Design review of a nanobody against a HigA2-like protein

The target was the HigA2-like helix-turn-helix domain-containing protein from Halomonas tianxiuensis.

Target sequence: MENHEYGTTHFQRGTSRPPRSCPDLDVRDLEKRTRLMRIVTRLIAVSDLGCREIARRAGLPAQKISDLLAGRLEHLSLDELRLVYHTIDPEGALNY

Starting nanobody, numbered sequentially rather than by an antibody scheme: EVQLVESGGGLVQAGGSLRLSCVASGIGMDMWVMAWYRQPPGNERDWVATIKDQHYVPADSVKGRFTVSRDNAKNTLYLQMNSLEPEDTATYYCWDQMHNIWGQGTLVTVSS

Here is the predicted structure of the unmutated complex.
Amino acid sequence: MENHEYGTTHFQRGTSRPPRSCPDLDVRDLEKRTRLMRIVTRLIAVSDLGCREIARRAGLPAQKISDLLAGRLEHLSLDELRLVYHTIDPEGALNY
Amino acid sequence: EVQLVESGGGLVQAGGSLRLSCVASGIGMDMWVMAWYRQPPGNERDWVATIKDQHYVPADSVKGRFTVSRDNAKNTLYLQMNSLEPEDTATYYCWDQMHNIWGQGTLVTVSS
Repeated sequence: MENHEYGTTHFQRGTSRPPRSCPDLDVRDLEKRTRLMRIVTRLIAVSDLGCREIARRAGLPAQKISDLLAGRLEHLSLDELRLVYHTIDPEGALNY
Repeated sequence: EVQLVESGGGLVQAGGSLRLSCVASGIGMDMWVMAWYRQPPGNERDWVATIKDQHYVPADSVKGRFTVSRDNAKNTLYLQMNSLEPEDTATYYCWDQMHNIWGQGTLVTVSS
């Protein structure tokens, strides 16, 4: 119902994480993963690198790159997406 | 020439802990991207975790139980394995992305 405010609870600074009480409890993580997947997909699309070579350079299973290209966001963690991003863009200037 | 040597494997009871080491030799290495893999008996090699710089990314199956770290002064990569289960039984290999080389492996056996 009122779940439009994903990741807007910034007032609980005394704790490490808020309790999970709704389907999309970690909405900030979801937003970051969604954004980064779009960026990485574009970078892969313009690269000359195949799925297997990207996986090898990132040190990840090829299935992870296949899931990324298929848009299966639920199979990619934020850290996995960051690893792929920095594999394609080794200068790594963007803070993701 | 670059060599990777794993050590620290052995027999441990379920619920126990073990720390594996992977020593890189042959050059003063930058340990940029390295990974741990494991091969259960009679099965294919499975990814366990990757480390880049100071940050590691574990496979879902070991997240929260295994951690990865490295000591660049000793050219050594570590895998700390906690809350071990019998399904963790495997030969564990380290891998160096830059040289695309593997160690010979160290056997971990987790008994019930």

All structures and binding outcomes here came from computation, not measurement.

The first mutant carried His55→Ile in the binder's CDR2, where the histidine had no consistent target contact. With this mutation, predicted binding improved, and the mutant became the incumbent. Ile55 lay against the target's helical residues Asp79, Arg82 and Leu83. Its branched hydrocarbon probably suited the leucine and the nonpolar stems of the charged side chains.

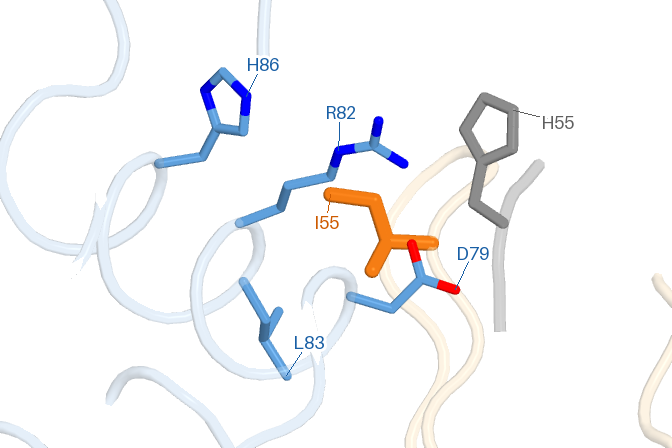
His55→Ile beside target Asp79, Arg82, Leu83 and His86, with the old side chain gray, the new one orange and target residues blue. The close-ups each come from a single predicted structure, whose polar contacts are dashed; only those that persist from model to model count as bonds in the text.

Pro58→Tyr changed a CDR2 residue that only grazed target Glu80. Per the model, it probably boosted affinity, and it was kept. The tyrosine also only grazed Glu80, so the contacts did not explain the gain.

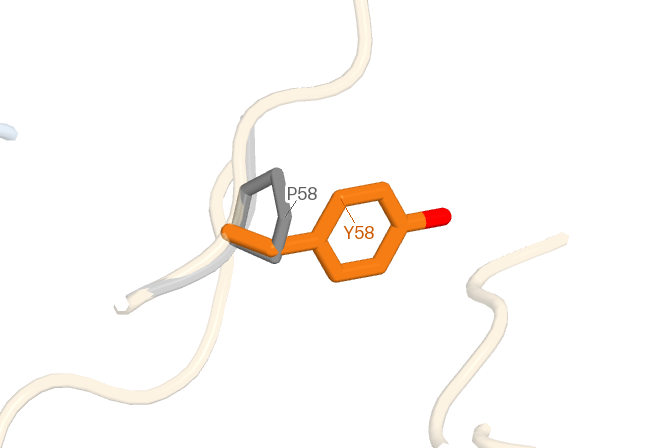
Pro58→Tyr, with no target residue near enough to draw.

The next mutant combined Val33→Pro in CDR1, Val57→Asp in CDR2 and Gln97→Gly in CDR3. Val33 had brushed target Arg57, Ala58 and Gly59, Val57 had rested on Asp79 and Glu80, and Gln97 on Arg57. Carrying these mutations, the nanobody was predicted to be a far weaker binder than the incumbent. Its pose changed: Pro33 met target Leu83, Asp57 formed a salt bridge with Arg56, and the Gly97 backbone hydrogen-bonded to His86. Aspartate may have been repelled from valine's acidic surroundings, though no mutation was isolated.

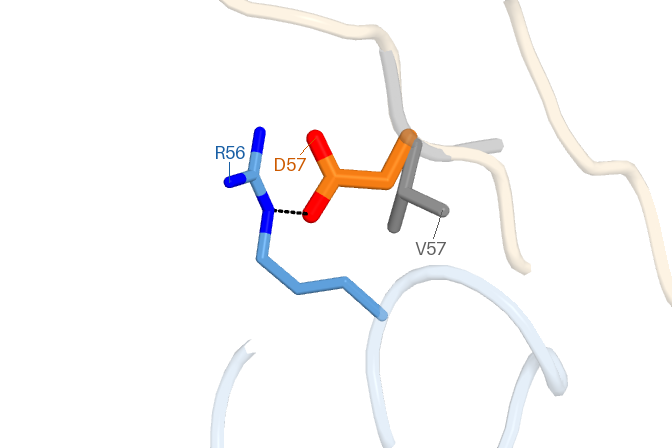
Val57→Asp beside target Arg56, with the old binder laid onto the new pose.

Tyr56→Pro replaced a CDR2 residue in light contact with target Asp79. The computed binding outlook was strongly negative. Proline still grazed Asp79, but neighboring Ile55 lost target Arg82 and Leu83, suggesting that the constrained backbone had displaced the loop.

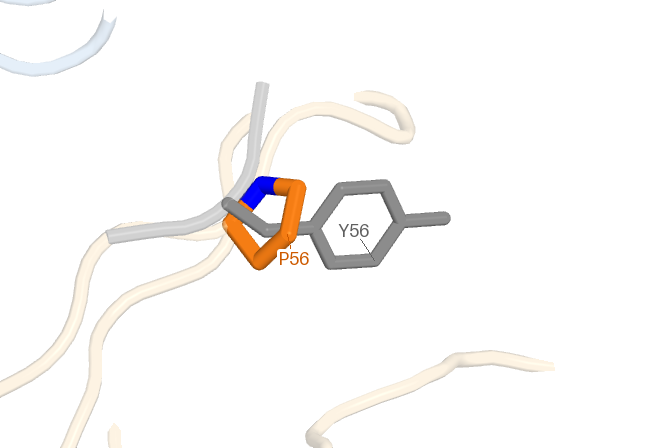
Tyr56→Pro, with no target residue within drawing range.

Tyr56→Pro was then paired with Gln97→Ser, changing the residues beside target Asp79 and Arg57, respectively. With both, predicted binding weakened greatly. Ser97 hydrogen-bonded with target Arg56, while binder Trp95 gained contact with that arginine and binder Trp47 with target Lys64. However, Pro56 had no lasting contact, and Ile55 again lost Arg82 and Leu83. The proline was the likely cause, having done similar harm alone.

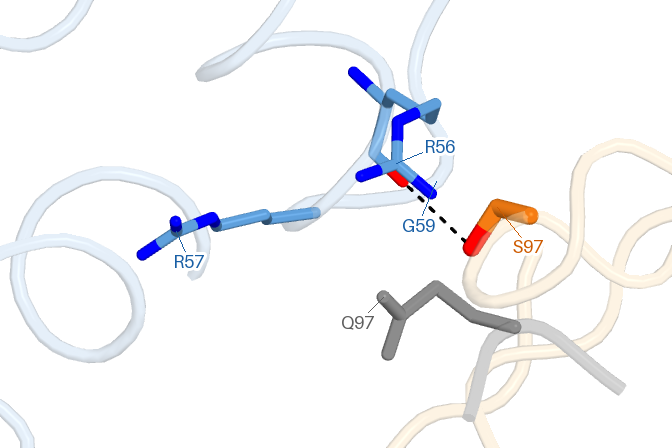
Gln97→Ser beside target Arg56, Arg57 and Gly59.

Met29→Val in CDR1 came with Lys52→Tyr in CDR2. The methionine had no regular contact, and the lysine lay against target Leu83. Per the model, the pair probably raised affinity, and this mutant became the incumbent. Val29 still had no regular contact, but Tyr52 covered target Leu83, His86 and Thr87, and Ile55 also reached His86. A broad aromatic ring plausibly suited this helix face, although the mutations were not tested separately.

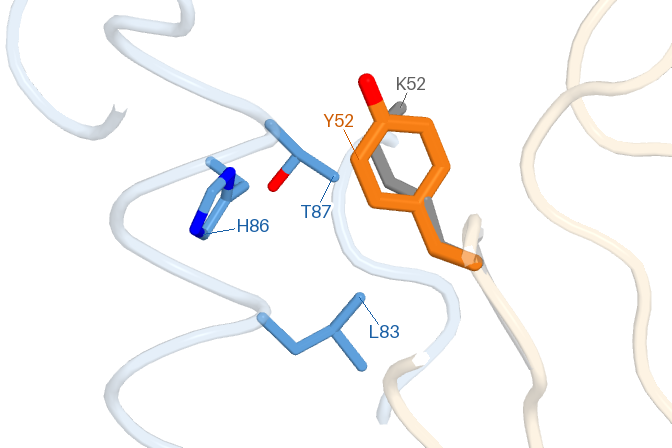
Lys52→Tyr beside target Leu83, His86 and Thr87.

Thr50→Ser and Ile55→Pro both altered CDR2. Thr50 had hydrogen-bonded to the backbone of target Gly59 and touched Gly59 and Leu83, while Ile55 had covered Asp79, Arg82, Leu83 and His86. Carrying both, the nanobody was predicted to bind far more weakly than the incumbent. The model could not place it reliably. Losing threonine's methyl group, constraining the loop or both may have undone the fit around Leu83.

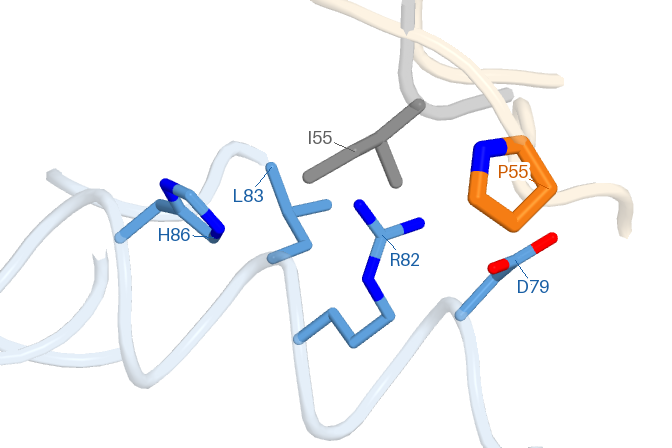
Ile55→Pro laid onto the earlier design's pose, beside target Asp79, Arg82, Leu83 and His86.

Asp53→Arg reversed the charge of a CDR2 residue without a stable target contact. The computed binding outlook was roughly neutral, and the incumbent stayed. Arg53 hydrogen-bonded to target His86 and the Gln97 backbone to target Arg56, but Ile55 lost His86. These changes may have canceled out.

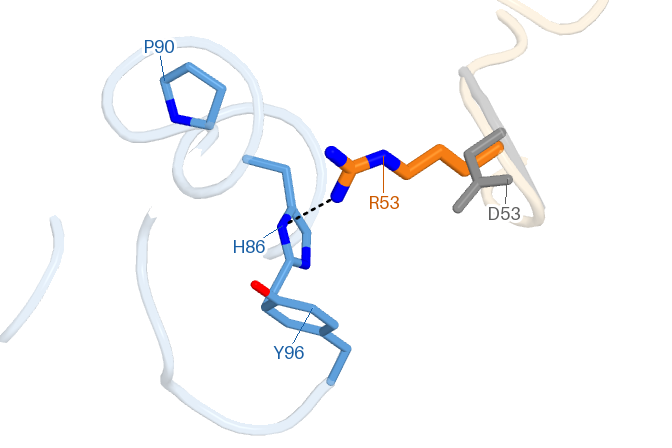
Asp53→Arg beside target His86, Pro90 and Tyr96.

Val33→Met lengthened a CDR1 side chain that lightly touched target Arg57, Ala58, Gly59 and Thr87. With methionine, predicted binding weakened sharply. No dependable pose emerged, perhaps because the space between the target's loop and helix suited only a compact residue.

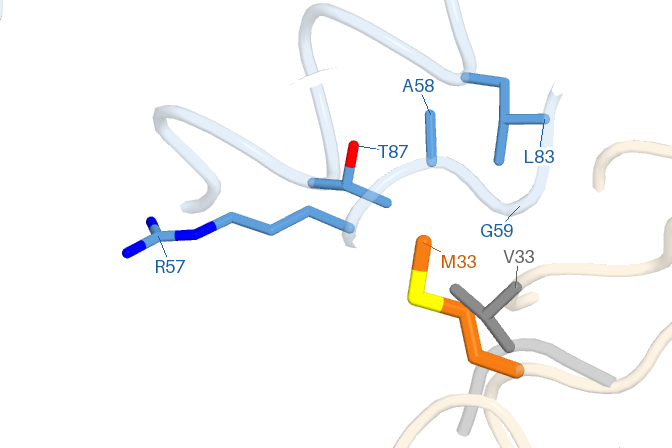
Val33→Met laid onto the earlier design's pose, beside target Arg57, Ala58, Gly59, Leu83 and Thr87.

Tyr52→Leu and Ile55→Asn changed the binder residues that together covered target Asp79, Arg82, Leu83, His86 and Thr87. Per the model, they probably lowered affinity by a wide margin. The binding position became uncertain. Removing the ring and introducing a polar amide could each have spoiled the nonpolar fit.

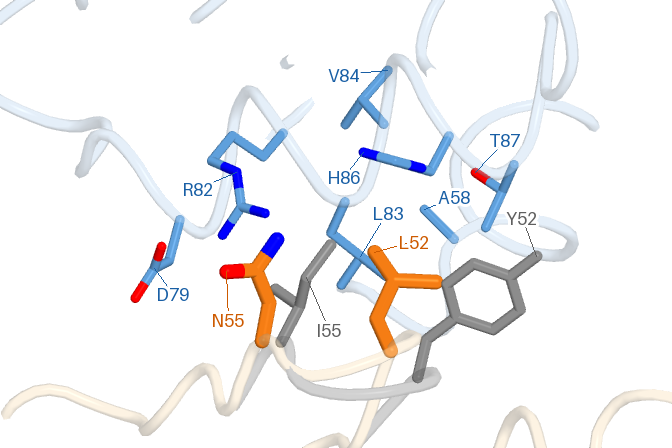
Tyr52→Leu and Ile55→Asn laid onto the earlier design's pose, beside target Asp79, Arg82, Leu83, His86 and Thr87.

Tyr56→Pro was tried on the incumbent that now held Val29 and Tyr52, where Tyr56 still just reached target Asp79. Carrying the proline, the nanobody was predicted to be a much weaker binder. This time no trustworthy pose was found, consistent with proline distorting CDR2.

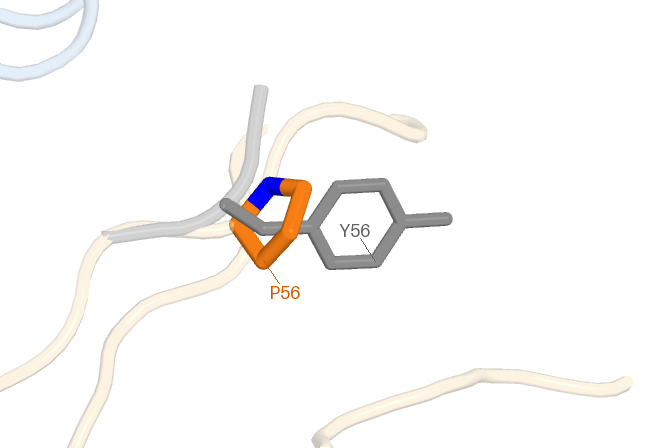
Tyr56→Pro laid onto the earlier design's pose, with no target residue near enough to draw.

Another mutant combined Tyr52→Phe, Ile55→Arg and Tyr56→Ser. Tyr52 and Ile55 had covered the helix face around target Leu83, while Tyr56 had skimmed Asp79. The computed binding outlook was strongly negative. The model settled on no reliable arrangement. Arginine would have put a long, positive side chain near target Arg82, a plausible but unisolated cause.

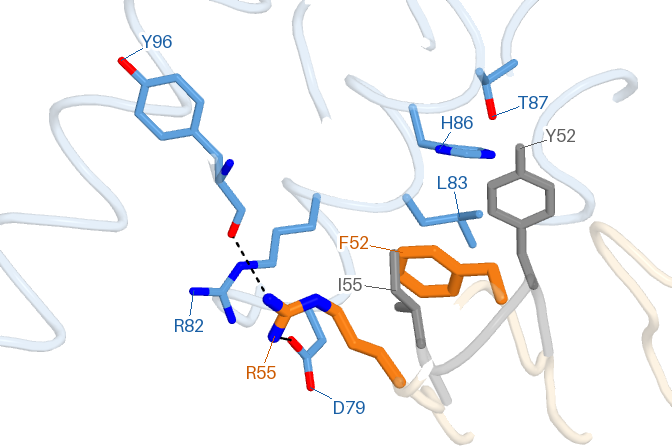
Ile55→Arg and Tyr52→Phe beside target Asp79, Arg82, Leu83, His86, Thr87 and Tyr96.

Tyr52→Phe and Ile55→Arg were next combined with Tyr56→Phe, altering the same contacts around target Leu83 and Asp79. With this set, predicted binding fell steeply. The pose was again unresolved. Keeping a ring at binder position 56 offered no rescue, which pointed toward the shared mutations without separating the arginine's effect from the loss of Tyr52's hydroxyl.

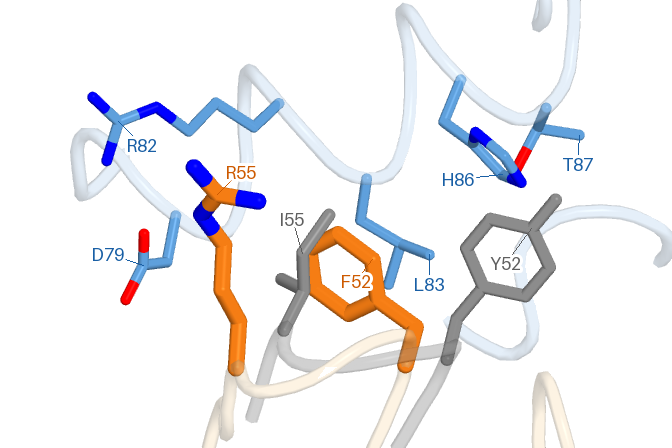
Ile55→Arg and Tyr52→Phe beside target Asp79, Arg82, Leu83, His86 and Thr87.

Val33→Glu introduced a charge where valine had brushed target Arg57, Ala58, Gly59 and Thr87. Per the model, it probably reduced affinity greatly. No credible pose formed, despite the nearby target arginines. Like methionine, glutamate may have been too long, and partly burying its charge could have added a cost.

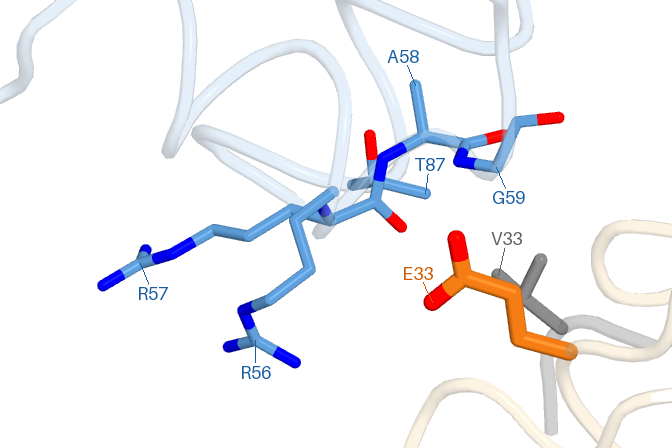
Val33→Glu laid onto the earlier design's pose, beside target Arg56, Arg57, Ala58, Gly59 and Thr87.

Asp53→Arg, Gln54→Asp and Gln97→Ser came together. Neither CDR2 residue had a persistent contact, while Gln97 rested on target Arg57. Carrying all three, the nanobody was predicted to be a stronger binder, and it became the incumbent. Arg53 hydrogen-bonded to the backbone of target Pro90, Asp54 formed a salt bridge with Arg82, and Ser97 made backbone-involving hydrogen bonds with Arg56. Binder Trp32 gained target Thr87 and Pro90, and Trp95 gained Arg56, although Ile55 lost His86. Polar pairing around the nonpolar center probably helped. Arg53 alone had been about neutral, but the gain could not be assigned to any one mutation.

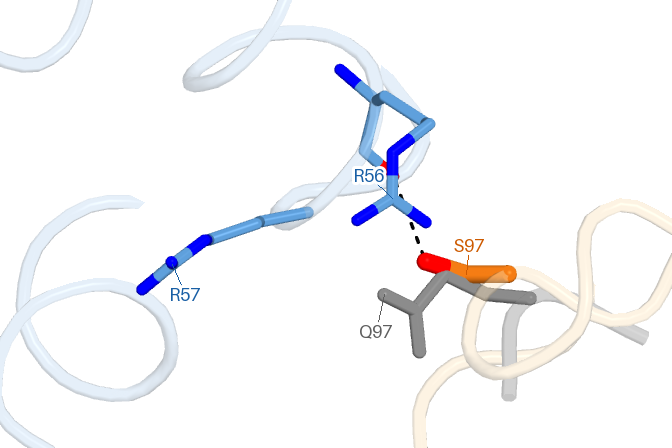
Gln97→Ser beside target Arg56 and Arg57.

Tyr52→Ile and Ser97→Tyr replaced the ring over target Leu83, His86 and Thr87 and the serine bonded to target Arg56. The computed binding outlook was strongly negative. The model gave no convincing placement. Isoleucine may have covered too little of the helix, or tyrosine may have crowded the approach to Arg56.

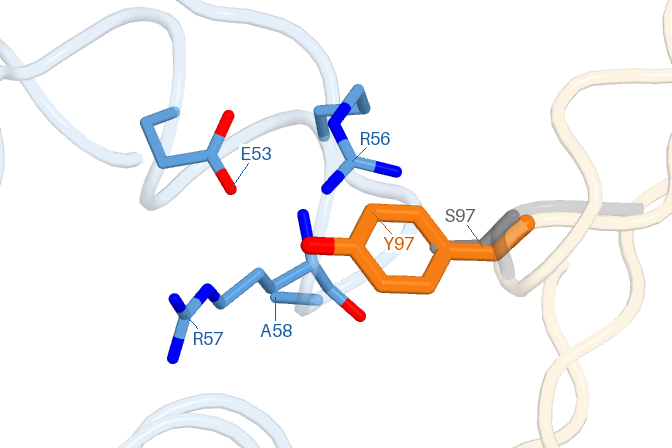
Ser97→Tyr laid onto the earlier design's pose, beside target Glu53, Arg56, Arg57 and Ala58.

The best design overall carried Met29→Val, Lys52→Tyr, Asp53→Arg, Gln54→Asp, His55→Ile, Pro58→Tyr and Gln97→Ser. It was predicted to bind far better than the starting nanobody, with a confidently modelled interface.

Final sequence: EVQLVESGGGLVQAGGSLRLSCVASGIGVDMWVMAWYRQPPGNERDWVATIYRDIYVYADSVKGRFTVSRDNAKNTLYLQMNSLEPEDTATYYCWDSMHNIWGQGTLVTVSS

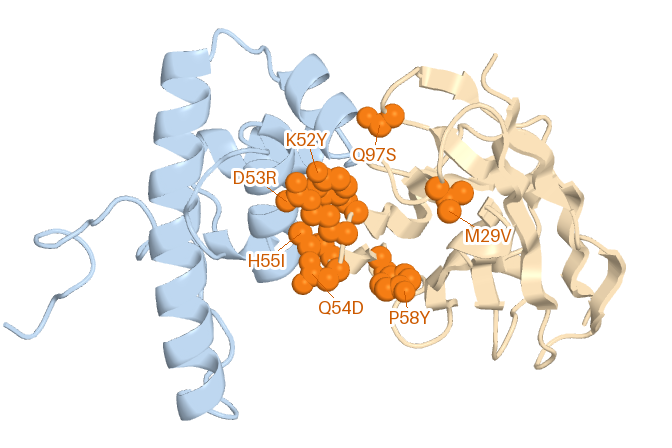
The final complex, with the target pale blue, the binder pale orange and side chains that differ from the start as orange spheres.

The predictions favored nonpolar cover for the target helix around Leu83, with a broad ring at binder position 52, as in tyrosine, and a branched hydrophobe at 55, as in isoleucine. Binder Val57 covered target Asp79 and Glu80, and Trp32 met Thr87 and Pro90. At the target's loop, binder Trp47 and Thr50 hydrogen-bonded to the Gly59 backbone, with Trp47 also against Leu60 and Pro61 and Trp95 against Arg56 and Gly59. At the edges, the favored combination was an acid at binder position 54 for target Arg82, arginine at 53 for the Pro90 backbone and a small polar residue at 97 for Arg56. Tyrosine at binder position 58 was favored for reasons that remained unclear.

The clearest things to avoid, according to the predictions, were proline at binder position 56 and longer side chains at 33. Replacing Thr50, Tyr52, Ile55 or Val57 of the binder, or putting a bulky ring at 97, also fared badly, though only in combinations that left the individual costs uncertain.